How can a small protein grip a surface where oily side chains lie beside charged ones? Covering the first sheds water favorably, while covering the second is costly unless they find new partners. This is the problem posed by an EF-hand domain-containing protein from Paragonimus.

Target sequence: MDCEKEVLNLLMTADKNGDGELSASELEEFMKTIKCPMLKHRCQEFIKKYDKNNDNSLDVKELAACFAKH

Starting design, an 80-residue helical minibinder: SEIEELLDEAERLVRRLIRARRRGMPIRRIRERILAMSMRATILIDLEEEEPLSEEERRRLRRMRRRRASILQLVIALNN

Here is the predicted structure of the unmutated complex.
């Protein structure tokens, strides 16, 4: 399984409502669940940086590509 | 720095992953934690790049990105 697909699979577990997007709250909760907590405002700032439509969420496929890059 | 401490801990977890895998122990949770630490590092590095940075600071961030990428490649390669 390639890196992007493995990261995507993990991020999909964080997408509780199954809409293909992660909010800052979902990202924060995911990090907390996996014992790698991140301050919510940093999650918000990161989401906002890439949030083109200003709905405070990001497409999980775009997030996986972002996290999988090297 | 916070990012360097995170990467130091992630590298320690990679070594633990290697030992656990060698012993045939379950590795799913430790792999997931290292992946999450890699994601957290990406977030922190990207946010730091929003700031005005000296050339020295930019070089330091590039080195941290490379450390993060290496950790990610290792954890992906070390499956089941």
């Amino acid at each position: 399984m390639d890196c992007e697909k493995e990261v995507l699979n993990l991020l999909m577990t964080a997408d509780k409502n199954g809409d293909g997007e992660l909010s800052a709250s979902e990202l924060e909760e995911f990090m907390k669940t996996i014992k790698c907590p991140m301050l919510k405002h940093r999650c918000q700032e990161f989401i906002k940086k890439y949030d083109k439509n200003n709905d405070n969420s990001l497409d999980v496929k775009e997030l996986a590509a972002c996290f999988a890059k090297h | 720095s916070e990012i360097e401490e995170l990467l130091d801990e992630a590298e320690r977890l990679v070594r633990r992953l290697i030992r656990a895998r060698r012993r045939g122990m379950p590795i799913r949770r430790i792999r997931e934690r290292i992946l999450a630490m890699s994601m957290r590092a990406t977030i922190l590095i990207d946010l730091e790049e929003e700031e005005p940075l000296s050339e020295e600071e930019r070089r330091r961030l590039r080195r941290m990105r490379r450390r993060r990428a290496s950790i990610l490649q290792l954890v992906i390669a070390l499956n089941n």

Nothing is measured in a lab; every structure and effect here is computed. Each trial modifies the best design so far, the incumbent. Replaced residues are the binder's, and the residues they touch are the target's.

Q: Trial 1 changes L to M at position 72, where the third helix rests against C3 and A68. What does this do to binding?

A: It weakens predicted binding. M72 only grazes C3, V7 and F67, so branched leucine probably fits this spot better than flexible methionine.

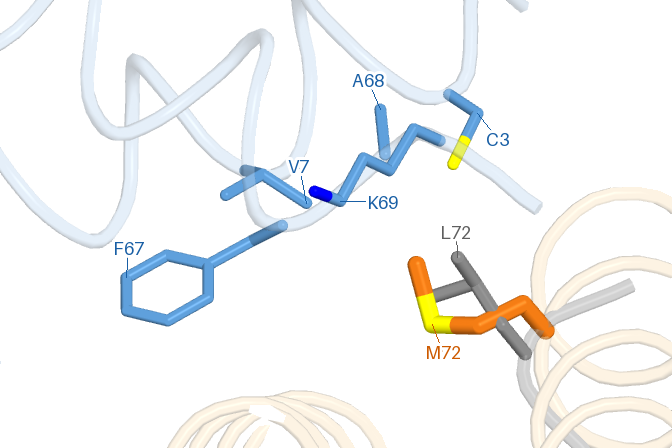
L to M at position 72 near target C3, F67 and A68, with the old side chain gray, the new orange and target residues blue. These views use one predicted model apiece and draw its polar contacts as dashes; some don't hold up in repeat predictions, and the text doesn't count them.

Q: Trial 2 changes L to W at position 44, D to I at 46 and A to S at 69. On the second helix, L44 touches M38 and R42, while D46 touches F46 and hydrogen-bonds to K49 and Y50; on the third, A69 meets H70. Is binding enhanced?

A: No, predicted binding is reduced. W44 finds no lasting partner, I46 trades hydrogen bonds for packing, and S69 only brushes H70. Any of these could be responsible.

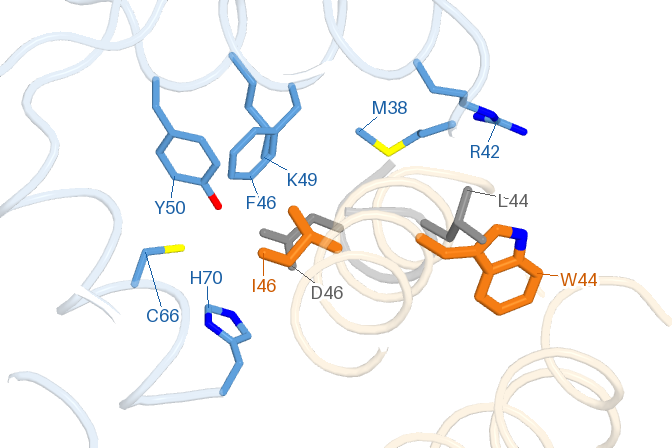
D to I at position 46 and L to W at 44, near target M38, R42 and Y50.

Q: Trial 3 changes L to S at position 47, which lies against R42 and E45. Could you tell me whether affinity improves?

A: No, predicted affinity drops sharply, and the binder cannot be placed reliably. Small, polar serine presumably cannot cover the carbon stems of those charged side chains.

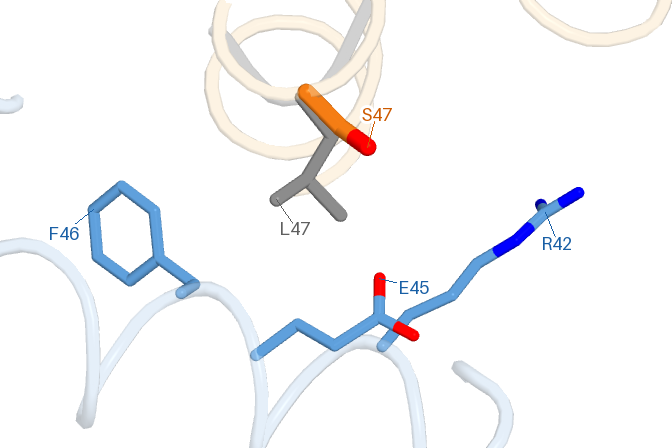
L to S at position 47, overlaid on the earlier pose beside target R42, E45 and F46.

Q: Trial 4 changes E to R at position 32, R to Y at 33 and M to F at 37. E32 touches L10 and I34, R33 skims I34 and K35, and M37 meets C36. Is binding better, or not?

A: Not; it is predicted to be far worse. No dependable arrangement emerges, so contacts cannot identify a culprit.

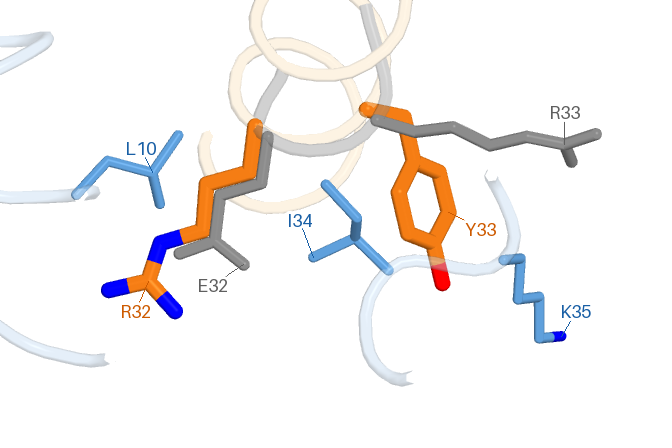
E to R at position 32 and R to Y at 33, near target L10, I34 and K35.

Q: Trial 5 changes R to K at position 40, which lies along a target loop, touching C36 and M38 and hydrogen-bonding to the P37 backbone. How does the interaction change?

A: The modelled interaction is enhanced, and this variant becomes the incumbent. K40 keeps those contacts and adds M31, perhaps because lysine's smaller tip fits more snugly while preserving the charge.

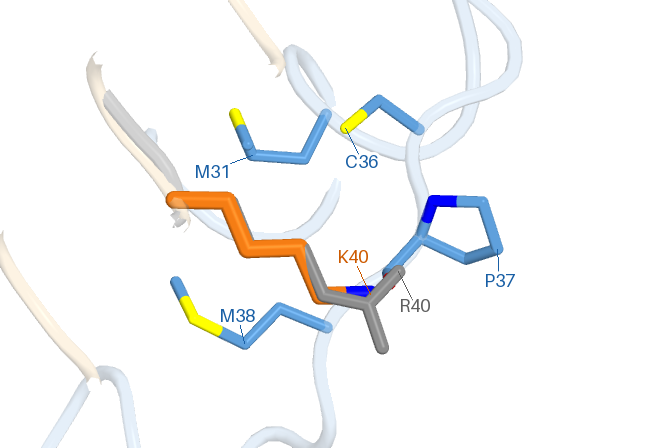
R to K at position 40, with target M31, C36, P37 and M38.

Q: Trial 6 changes V to L at position 14, a first-helix site without a regular target partner. What does this do to binding?

A: Nothing notable; predicted binding holds steady, and the incumbent stays. L14 likewise sits outside the interface.

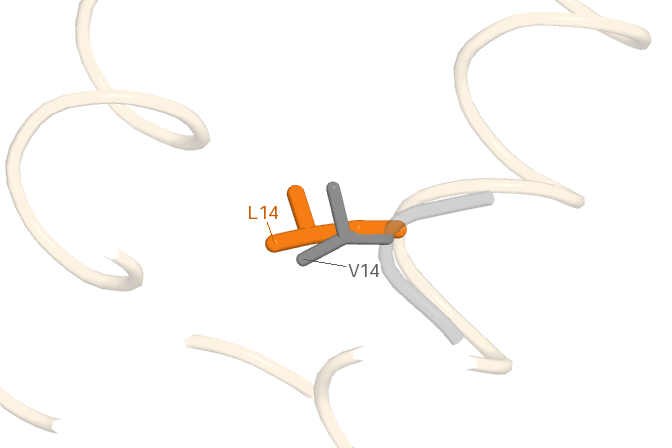
V to L at position 14, with no target residue nearby.

Q: Trial 7 changes D to T at position 46, L to W at 47 and L to A at 72. D46 bonds to K49 and Y50, L47 covers R42 and E45, and L72 meets C3 and A68. Does this enhance binding?

A: No, it greatly reduces predicted binding. The binder sits differently, with W47 among residues including M31, C36 and F46, T46 against H70, and A72 grazing E6. Tryptophan's bulk may drive the shift, but it is not tested alone.

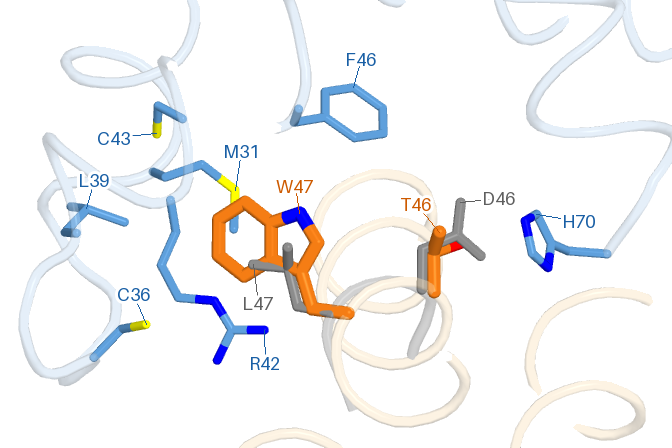
L to W at position 47 and D to T at 46 near target M31, F46 and H70, with the old binder overlaid on the new pose.

Q: Trial 8 changes E to M at position 2, A to L at 36 and I to D at 76. E2 forms a salt bridge with R42, A36 touches M31 and I34, and I76 touches C3 and E6. Does affinity improve?

A: No, computed affinity falls steeply. M2 now meets C36, L36 meets L10 and F30, and D76 hydrogen-bonds to H70 and the C3 backbone. The lost salt bridge or crowding at position 36 may outweigh these bonds.

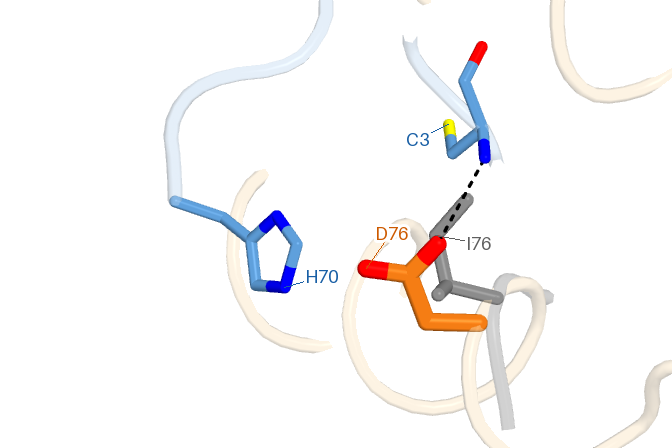
I to D at position 76 near target C3 and H70, with the old binder overlaid on the new pose.

Q: Trial 9 changes D to V at position 46, the partner of K49 and Y50, and I to P at 76, against C3 and E6. Is binding better afterward?

A: No, it is much worse in the prediction. V46 touches F46, K49 and Y50 without hydrogen bonds, and P76 keeps only C3. The missing bonds and proline's tendency to break helices are both plausible causes.

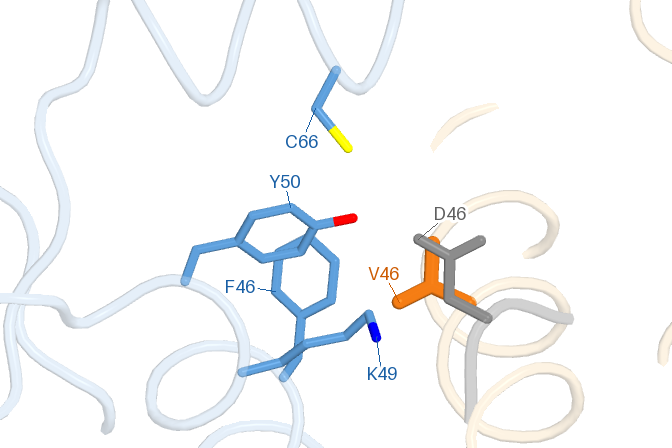
D to V at position 46, with target F46, K49 and Y50.

Q: Trial 10 changes S to A at position 70, which makes no consistent target contact. How is the interaction affected?

A: The predicted interaction is essentially unaltered, so the incumbent stays. A70 also lacks a partner, and although binder Q73 gains a hydrogen bond to target H70, no clear benefit follows.

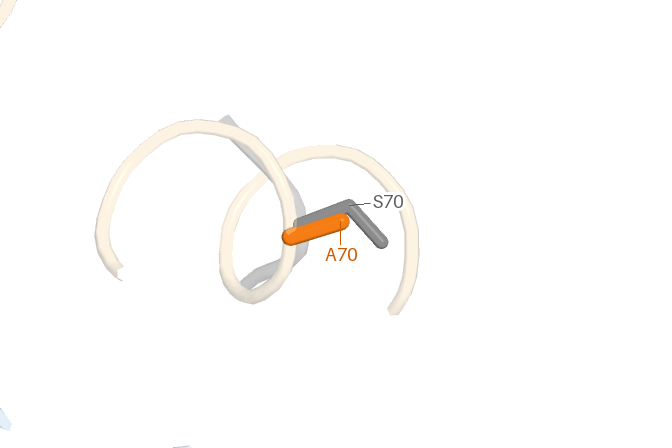
S to A at position 70, with no target residue nearby.

Q: Trial 11 changes M to L at position 37, against C36, and S to T at 38, which has no stable target contact. What happens to binding?

A: Predicted binding strengthens, and both replacements join the incumbent. L37 still touches C36 and T38 remains unengaged, but binder R33 now hydrogen-bonds to the target backbone at I34 and K35. Together they may settle the helix against this loop.

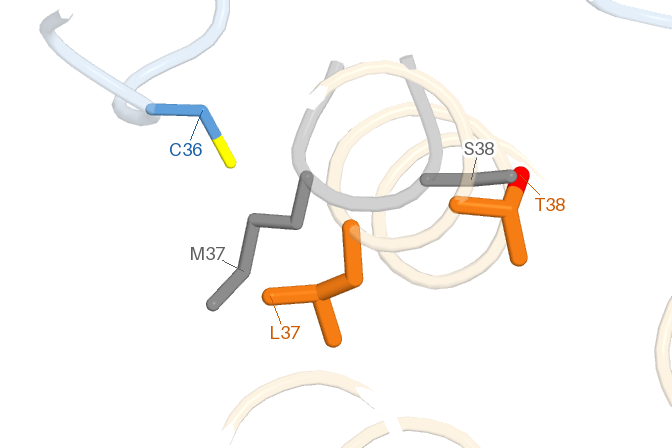
M to L at position 37 and S to T at 38, with target C36.

Q: Trial 12 changes T to I at position 42, L to F at 47 and Q to A at 73. T42 touches F67, L47 covers R42, E45 and F46, and Q73 meets H70. Does this variant enhance binding?

A: No, modelled binding is greatly reduced. I42 keeps F67, but F47 loses F46 and A73 loses H70. As in earlier trials, position 47 may need leucine's shape, though the other replacements could contribute.

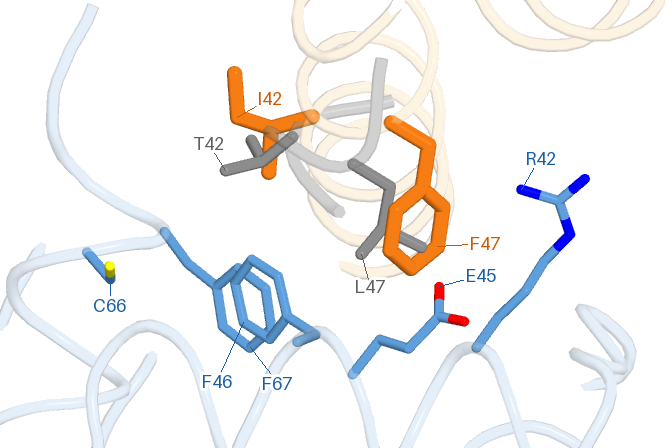
L to F at position 47 and T to I at 42, near target R42, F46 and F67.

Q: Trial 13 changes E to L at position 50, L to A at 74 and I to V at 76. E50 forms a salt bridge with K49, L74 lacks a regular partner, and I76 touches C3. Would you say affinity improves?

A: Yes, predicted affinity improves, and all three enter the incumbent. L50 lies against E45 and K49, A74 stays unengaged, V76 keeps C3, and binder R68 gains a hydrogen bond to the target's C66 backbone. Removing a negative charge near target E45 may help, but no replacement is isolated.

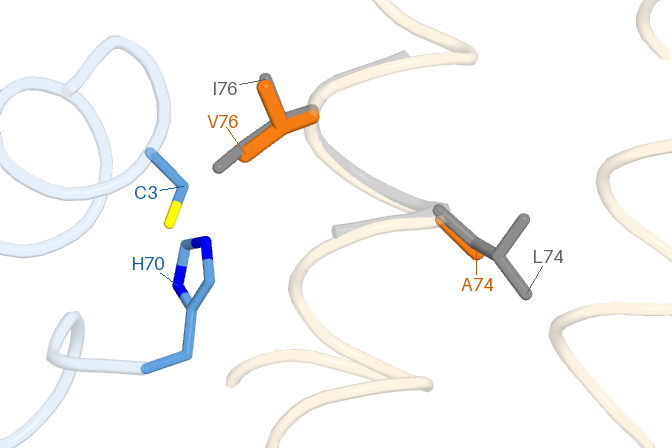
I to V at position 76 and L to A at 74, with target C3 and H70.

Q: Trial 14 changes L to I at position 35, D to E at 46 and L to Y at 72. L35 covers C3, E6 and V7, D46 engages F46, K49 and Y50, and L72 touches A68 and H70. Is binding better, or not?

A: Not; predicted binding is far worse. I35 keeps only E6, E46 adds a salt bridge with K49, and Y72 shifts to C3 and F67. Poorer fit may outweigh the added charge pairing.

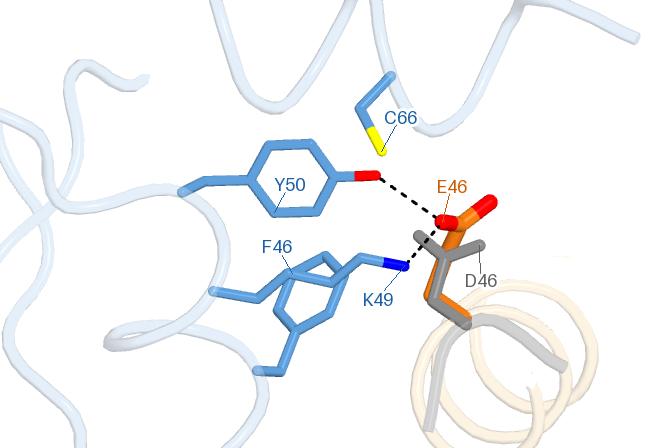
D to E at position 46, with target F46, K49 and Y50.

Q: Trial 15 changes M to Q at position 39, nestled among V7, F30 and F67, and E to A at 49, salt-bridged to target K49. How does this alter the interaction?

A: The computed interaction is severely diminished, with no trustworthy placement. A polar amide probably suits that oily patch poorly, though removing the salt bridge may matter too.

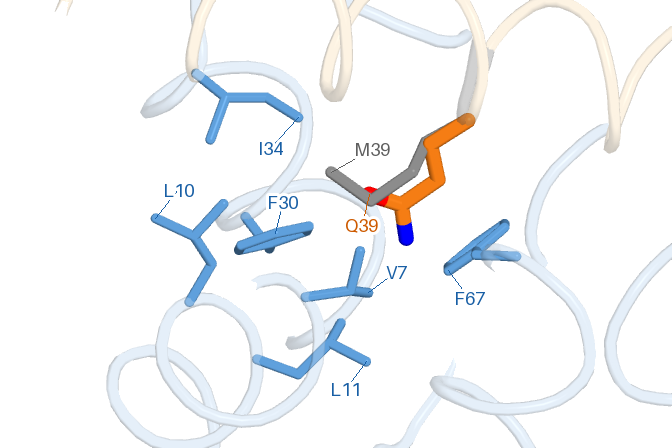
M to Q at position 39, overlaid on the earlier pose beside target V7, F30 and F67.

Q: Trial 16 changes L to A at position 50, against E45 and K49. What does this do to binding?

A: Predicted binding holds steady, and the incumbent stays. A50 gives up both contacts, suggesting that leucine's packing is not what drives the gain in trial 13.

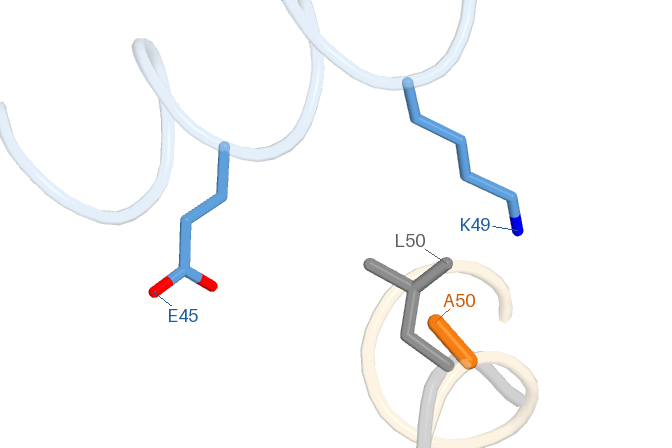
L to A at position 50, with target E45 and K49.

The best design comes from trial 13 and carries L37, T38, K40, L50, A74 and V76. Its interface is confidently modelled, and it is predicted to bind far better than the start.

Final sequence: SEIEELLDEAERLVRRLIRARRRGMPIRRIRERILALTMKATILIDLEELEPLSEEERRRLRRMRRRRASILQAVVALNN

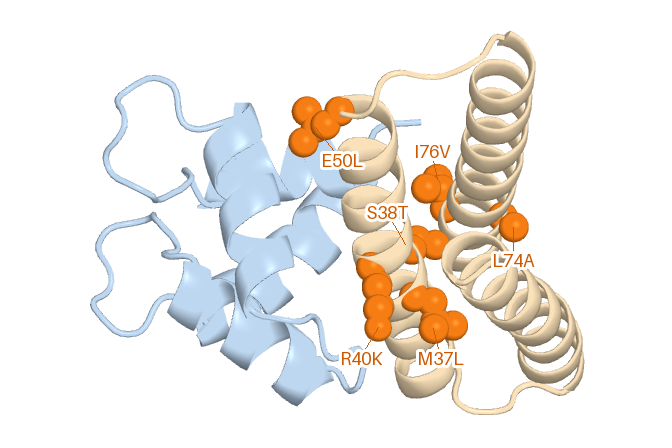
The final complex, with the target pale blue, the binder pale orange and side chains that differ from the start as orange spheres.

The predictions favor a second helix that lays nonpolar side chains along the target: binder L35 on C3 and V7, M39 on V7, F30 and F67, I43 on M31, M38, F46 and F67, and L47 on R42, E45 and F46. Polar contacts border this strip, with binder R33 and K40 bonding to the target's loop backbone, D46 to K49 and Y50, and R68 to the backbone around F67.

Single replacements give the clearest predicted preferences: lysine over arginine at binder position 40, leucine over serine at 47, and leucine over methionine at 72. Combined replacements argue more tentatively against aromatics at 47, a polar residue at 39, aspartate or proline at 76, and giving up aspartate at 46.